The target is the Activator of Hsp90 ATPase homologue 1/2-like C-terminal domain-containing protein from Maritalea: MTEPMSVTKTVMVPADAGKAFDVFVARMGKWWPKSHSILQNEVQDVVVELKPEGRWYEHDGQGNEADWGYVKSFEHGDHLLLCWQLTADWARDEALDTEVYVTFENKGDMTEVTLTHRLLENYGDRAAEMKAAFEAPNAWADMMTSFAERFDALAA

The starting binder is a 118-residue nanobody: QVQLQESGGGLVQAGGSLRLSCAASGSGSKIPIMGWYRQAPGKEREFVAAILYRGFSYYADSVKGRFTISRDNAKNTVYLQMNSLKPEDTAVYYCAVREFSGSNGLYWGQGTQVTVSS

Predicted starting complex, target first:
Amino acid sequence: MTEPMSVTKTVMVPADAGKAFDVFVARMGKWWPKSHSILQNEVQDVVVELKPEGRWYEHDGQGNEADWGYVKSFEHGDHLLLCWQLTADWARDEALDTEVYVTFENKGDMTEVTLTHRLLENYGDRAAEMKAAFEAPNAWADMMTSFAERFDALAA
Amino acid sequence: QVQLQESGGGLVQAGGSLRLSCAASGSGSKIPIMGWYRQAPGKEREFVAAILYRGFSYYADSVKGRFTISRDNAKNTVYLQMNSLKPEDTAVYYCAVREFSGSNGLYWGQGTQVTVSS
Repeated sequence: MTEPMSVTKTVMVPADAGKAFDVFVARMGKWWPKSHSILQNEVQDVVVELKPEGRWYEHDGQGNEADWGYVKSFEHGDHLLLCWQLTADWARDEALDTEVYVTFENKGDMTEVTLTHRLLENYGDRAAEMKAAFEAPNAWADMMTSFAERFDALAA
Repeated sequence: QVQLQESGGGLVQAGGSLRLSCAASGSGSKIPIMGWYRQAPGKEREFVAAILYRGFSYYADSVKGRFTISRDNAKNTVYLQMNSLKPEDTAVYYCAVREFSGSNGLYWGQGTQVTVSS
């Protein structure tokens, strides 16, 4: 299948784009639901190493980590482009190329944060299955809502 | 080395309910993902539902709102509650799991037949 497949969610947060970017990245482990972890132990944090090829992973603080992908590019206060590399079996495949693209756009005294998980057609014959996972009520939609609803607490 | 024991299939009239179970044994670690797939005669195997160890779950569009996946981590057992069954749900239902450590691909059960009469 070569038809493009993606999931897009948009929220508004009460800060400028630079602050929205900082909270999104630095507090990811605080707004990411524990139910979405692939670790055996309870997740302690979710980390984005902000550099080209930086790791995107979760860890339990006890030496166990699970990589989700890596940083393709970013510009502070403008965008974050991550590669998501978990297969339909929720295992890491470094050849898998799907993208989580997050943009931050000032809208007055608010910022519009848009997340697009794209290139889902790269899952091949498992693409519909994985689109169902990412479109689930408690997936990107609830996660972005949680980020927005908890923004003031996360920013403090 | 993971072995899967499926149960709960059978014959049911349209509108009825069935509950499938699949117990996993022989894993040395927790099972990060468990799921259900199905295959009707003459068709390819298709995804039904999956659930991660910590409870995140998702469903094929054709079963959303009618089927509920759940798991009991103490028993390494996954369940599929199937309500409002339709003749098009008739298939062999397969349990599938992935081991946490090191293994590629899914381990598959032998399947259990579900037949929904009109």

The site comprises the target's helical Lys34 to His36 and the following loop through Glu42, a loop from Ala88 to Arg92, and a helix and adjoining loops between Arg126 and Ala139. The nanobody meets it with all three CDRs and with framework residues Tyr37 and Phe47. Numbering is sequential along each chain and follows no antibody scheme. All structures and binding effects here are computed predictions, not experimental measurements. Each mutant is compared with the template, the best design up to that point.

Arg54His alters a CDR2 arginine that packs against target Lys34 and Ser35 and hydrogen-bonds to the backbone of target Gln40 and Asn41. In this binder, the swap is predicted to reduce binding sharply. Histidine touches target Ser35 and Ser37 and bonds to the backbone of Leu39, but the original hydrogen bonds are gone. A short, mostly neutral ring probably cannot replace a long cationic chain reaching into this loop.

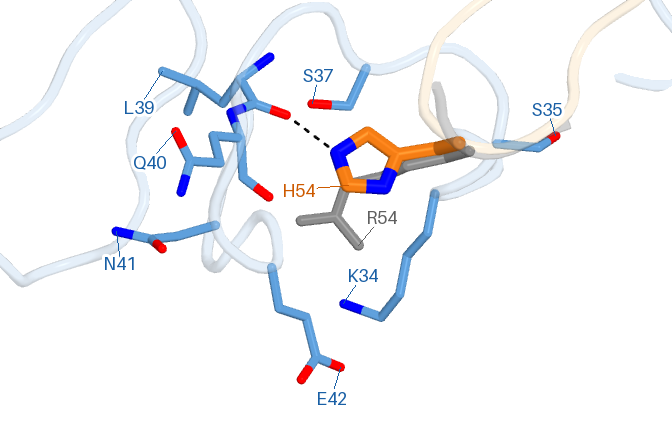
Arg54His is shown with target Lys34, Ser35, Ser37 and Leu39 to Glu42, with the old side chain gray, the new one orange and target residues blue. Here and below, any dashes link polar atoms that lie close in one sampled model; the discussion ignores those that don't recur across predictions.

Ser29Ala changes a CDR1 serine that only grazes target Gln40. The mutant is predicted to engage the target less strongly than the template does. Alanine makes no lasting contact, and elsewhere binder Arg54 and Phe56 lose their packing on target Lys34 and Ser35, respectively, while binder Arg98 loses its bond to the target's Asp89 backbone. The serine may help set the loop's shape.

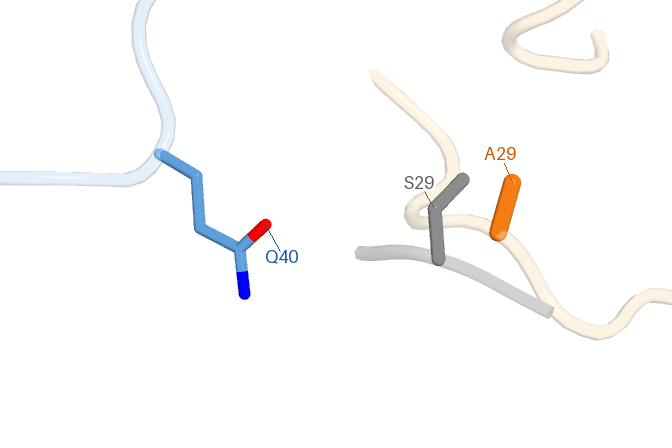
Ser29Ala is shown with target Gln40.

Ser57Arg replaces a CDR2 serine lying at the fringe of target Ala136 and Asn138. Judged against the template, the mutant's predicted hold on the target is much looser. No reliable binding arrangement emerges, so contacts cannot explain the result. A large charged residue may be hard to accommodate between the binder's Phe56 and Tyr58.

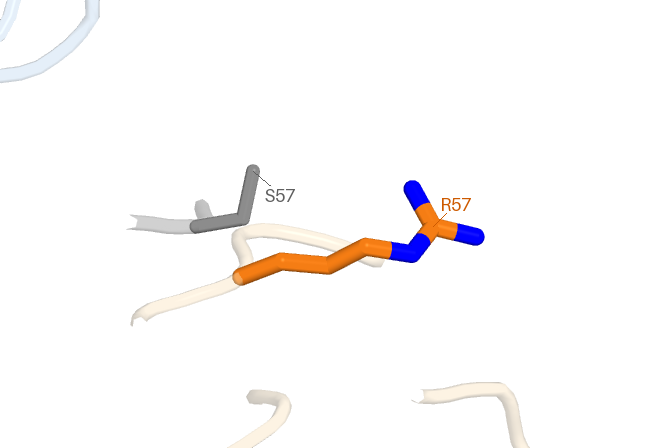
Ser57Arg is shown with no target residue near enough to draw.

Ile33Leu changes a CDR1 residue that packs against target Trp90. Checked in silico, the swap looks like an upgrade, and the mutant becomes the template. Leucine touches both Asp89 and Trp90 of the target. Binder Arg54 gives up target Lys34 but adds a bond to the Leu39 backbone, and the backbone of binder Gly105 bonds to target Asp89. Moving the branch one carbon outward probably fits the same hydrophobic bulk better against this loop.

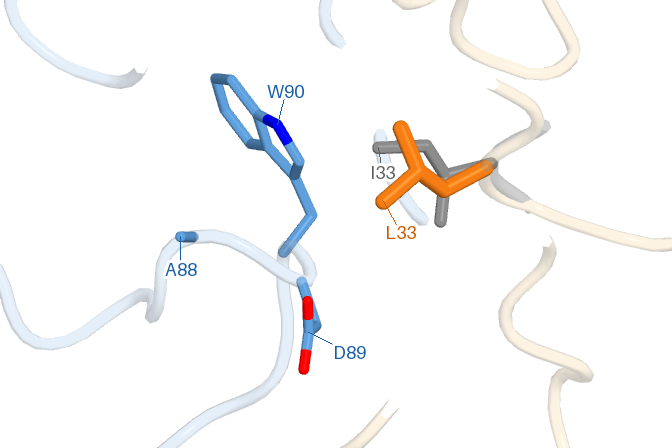
Ile33Leu is shown with target Ala88, Asp89 and Trp90.

Asn104Asp alters a CDR3 asparagine that brushes target Ala91 and Arg92. In this binder, the swap lowers predicted binding. Aspartate has no persistent contact, and the bond from neighboring binder Gly105 to target Asp89 disappears. The added negative charge may be unwelcome near Asp89, despite the positive Arg92 on the same target loop.

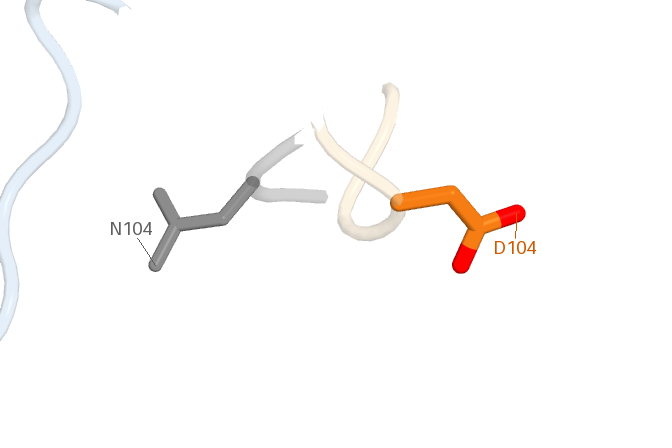
Asn104Asp is shown with the old binder laid onto the new pose and no target residue within drawing range.

Tyr58Ser replaces a CDR2 tyrosine that hydrogen-bonds to target Trp90 and packs against Trp90, Ala132 and Ala133. The mutant is expected to engage the target far less strongly than the template does. The complex cannot be modelled with confidence. Serine keeps a hydroxyl, but presumably lacks the reach and surface to bridge the target's tryptophan and helix.

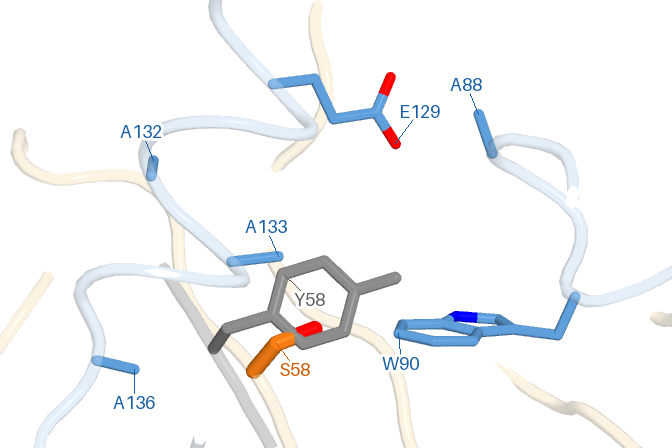
Tyr58Ser is shown with target Ala88, Trp90, Glu129, Ala132, Ala133 and Ala136.

Phe100Val changes a CDR3 ring that rests on target Ile38, Leu39 and Gln40. The mutant's predicted hold is neither firmer nor looser, and the template stays. Valine makes no stable contact. Binder Lys30 and Arg54 lose their bonds to the target's Gln40 and Leu39 backbones, respectively, and binder Leu52 leaves target His36. Meanwhile, binder Tyr53 meets target Gln40 and binder Arg54 meets target Glu42, which may offset the losses.

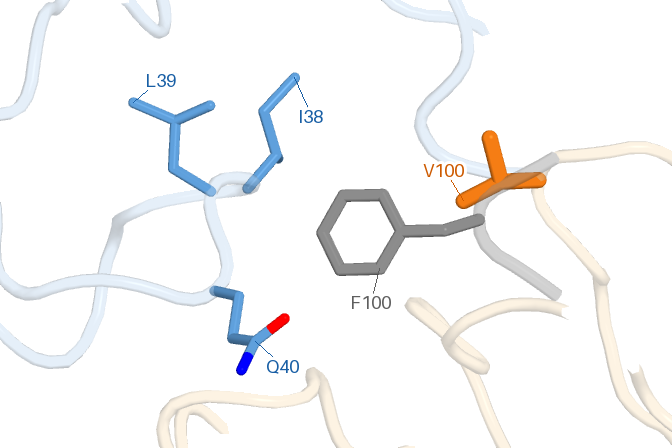
Phe100Val is shown with target Ile38, Leu39 and Gln40.

Pro32Leu replaces a CDR1 proline that has no regular contact with the target. In silico, the swap looks like an improvement, and it joins Ile33Leu in the template. Leucine packs against target Ile38, although hydrogen bonds are lost from binder Lys30 to target Gln40 and from binder Arg98 and Gly105 to target Asp89. The new hydrophobic contact appears to outweigh them, and removing proline may also let the loop settle differently.

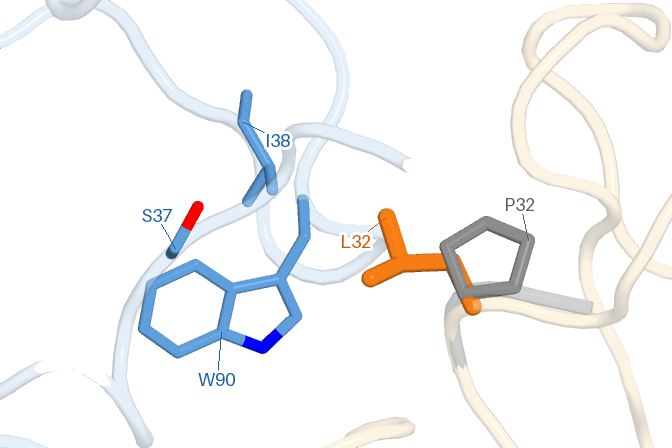
Pro32Leu is shown with target Ser37, Ile38 and Trp90.

Arg54Lys alters the arginine that now packs on target Ser35 and bonds to the backbone of Leu39, Gln40 and Asn41. In this binder, the swap leaves predicted binding about the same, and arginine is retained. Lysine packs on target Lys34, Ser35 and Ser37, and hydrogen-bonds to Ser37 and the Leu39 and Asn41 backbones, while binder Leu52 loses target His36. Together with the histidine result, this suggests that a long, positive hydrogen-bond donor suits the loop's backbone carbonyls.

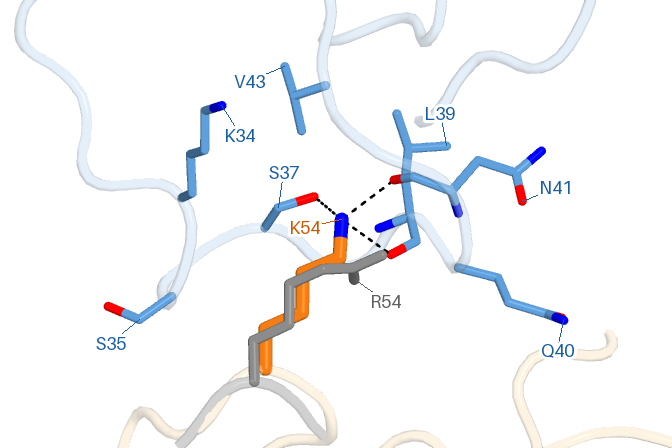
Arg54Lys is shown with target Lys34, Ser35, Ser37, Leu39, Gln40, Asn41 and Val43.

Tyr58Gly removes the side chain that bonds to target Trp90 and covers Ala132 and Ala133. The mutant is modelled to engage the target much more weakly than the template does. Glycine makes no sustained contact, binder Tyr37 loses target Glu129, and binder Leu52 loses target His36. Binder Phe56 and Ser57 pick up target Asn138, suggesting that the nanobody shifts without the ring to support it.

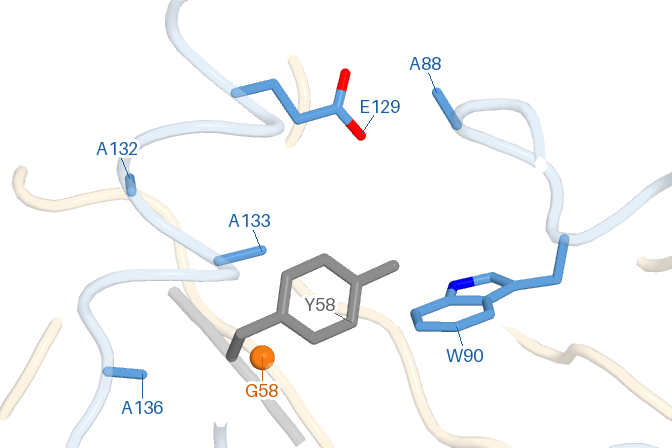
Tyr58Gly is shown with target Ala88, Trp90, Glu129, Ala132, Ala133 and Ala136.

Lys30Arg changes a CDR1 lysine that lies against target Gln40. Relative to the template, the computed hold is essentially unchanged, and lysine stays. Arginine keeps the packing and adds a hydrogen bond to the Gln40 backbone. A bond at this edge of the site probably gains little over bonding to water.

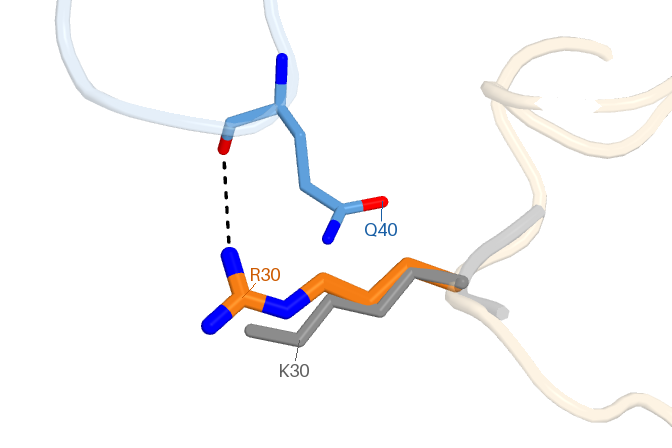
Lys30Arg is shown with target Gln40.

Tyr59Trp enlarges a CDR2 residue that skims target Ala132. Checked in silico, the swap looks like a wash and is not carried forward. Tryptophan makes only glancing contact with target Ala132 and Pro137, so the larger ring probably buries little extra surface.

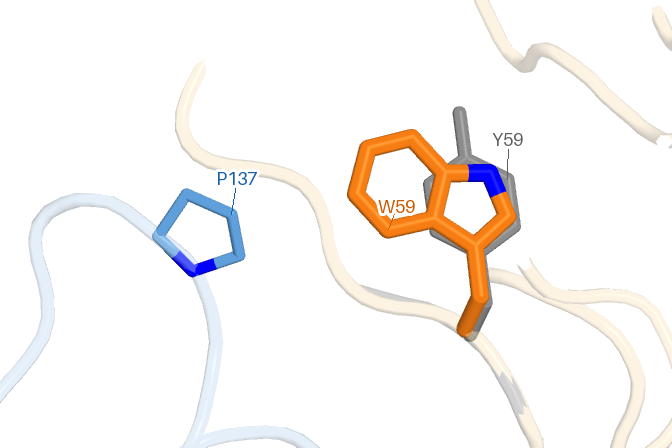
Tyr59Trp is shown with target Pro137.

Tyr58Phe removes the hydroxyl from the tyrosine that bonds to target Trp90 and packs on Trp90, Ala132 and Ala133. In this binder, the swap is predicted to reduce binding, though less severely than serine or glycine. Phenylalanine preserves the packing and loses only the hydrogen bond. The ring therefore appears to supply much of this position's value, with the hydroxyl adding a distinct share.

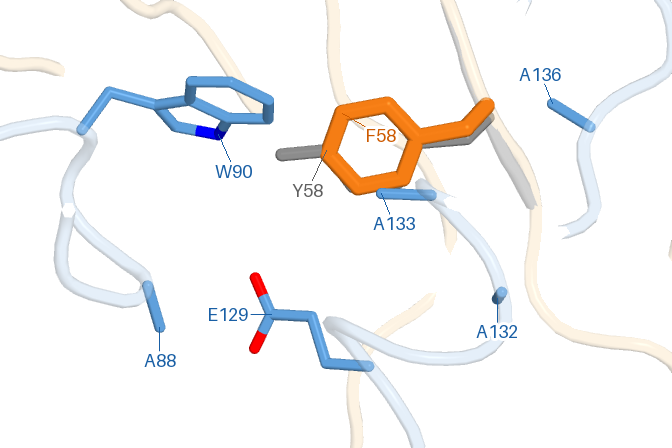
Tyr58Phe is shown with target Ala88, Trp90, Glu129, Ala132, Ala133 and Ala136.

Leu106Lys replaces a CDR3 leucine that packs against target Asp89. The mutant is predicted to engage the target about as strongly as the template does, and leucine is kept. Lysine retains the packing and forms a salt bridge with Asp89, but also comes close to the target's positive Arg126. Attraction and repulsion may roughly cancel.

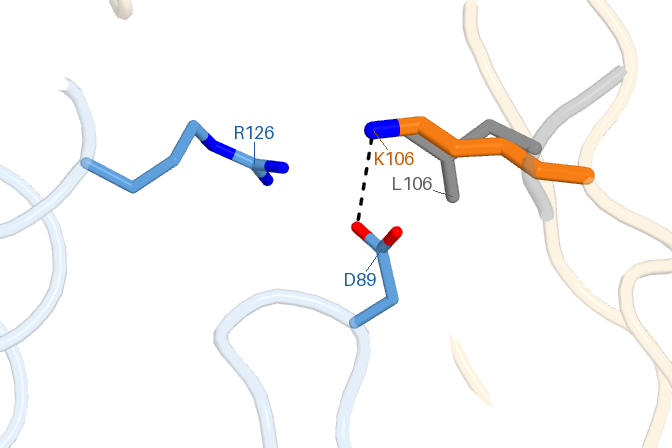
Leu106Lys is shown with target Asp89 and Arg126.

Tyr58Val puts a small branched residue in place of the ring that contacts target Trp90, Ala132 and Ala133. Judged against the template, the predicted hold is far looser. Valine reaches only Ala133. As with glycine, binder Tyr37 and Leu52 lose target Glu129 and His36, respectively, while binder Phe56 and Ser57 meet target Asn138. Binder Phe56 also forms a backbone bond with target Ser35. Hydrophobicity seems insufficient here without the reach of an aromatic ring.

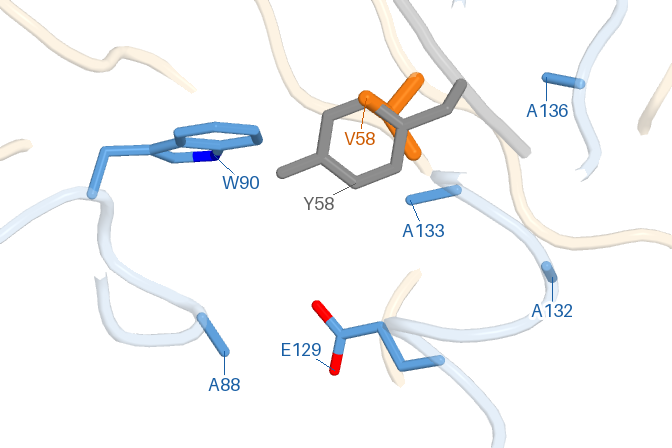
Tyr58Val is shown with target Ala88, Trp90, Glu129, Ala132, Ala133 and Ala136.

Arg98Met changes a CDR3 arginine that packs against target Asp89 and Ala91. In silico, the swap looks like a major downgrade. The mutant has no dependable placement on the target, leaving no new contacts to interpret. Methionine is also long but is uncharged, so arginine's charge or hydrogen-bonding ability beside the acidic Asp89 may be what matters.

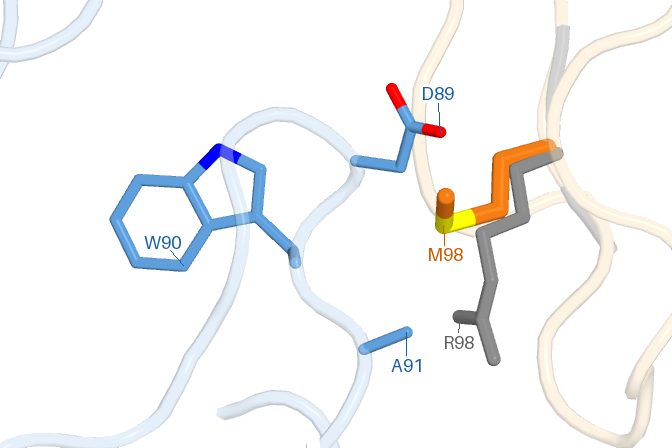
Arg98Met is shown laid onto the earlier design's pose, with target Asp89, Trp90 and Ala91.

The best design overall is Pro32Leu/Ile33Leu, which has a confidently modelled interface and is predicted to bind far better than the starting nanobody: QVQLQESGGGLVQAGGSLRLSCAASGSGSKILLMGWYRQAPGKEREFVAAILYRGFSYYADSVKGRFTISRDNAKNTVYLQMNSLKPEDTAVYYCAVREFSGSNGLYWGQGTQVTVSS

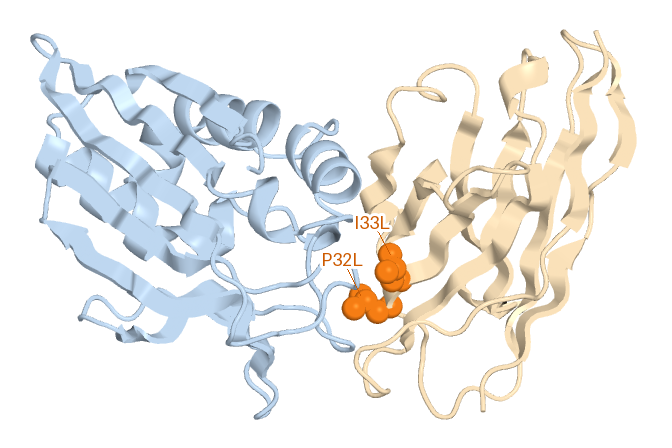
The whole final complex is shown with the target pale blue, the binder pale orange and the side chains that differ from the start as orange spheres.

The predictions favor a binder that surrounds target Trp90 with hydrophobic and aromatic side chains. Binder position 58 is best filled by tyrosine, whose ring spans the target's Trp90, Ala132 and Ala133 and whose hydroxyl bonds to Trp90. Leucine is preferred at binder position 33, against target Asp89 and Trp90, and at 32, against target Ile38. Binder Leu52 and Phe56 also cover the tryptophan, and framework Tyr37 and Phe47 meet target Glu129, although none of these is tested by a swap.

On the polar side, the predictions favor arginine or lysine at binder position 54, facing the target backbone from Leu39 to Asn41, and arginine at 98, beside target Asp89. Binder positions 30, 59, 100 and 106 tolerate the swaps tried, and an extra hydrogen bond or salt bridge there brings no clear predicted gain. The changes to avoid in the binder are small residues at 58 or loss of its hydroxyl, histidine at 54, methionine at 98, arginine at 57, aspartate at 104 and alanine at 29. Those at 29, 57 and 104 show that even a residue with little direct contact can matter to predicted binding.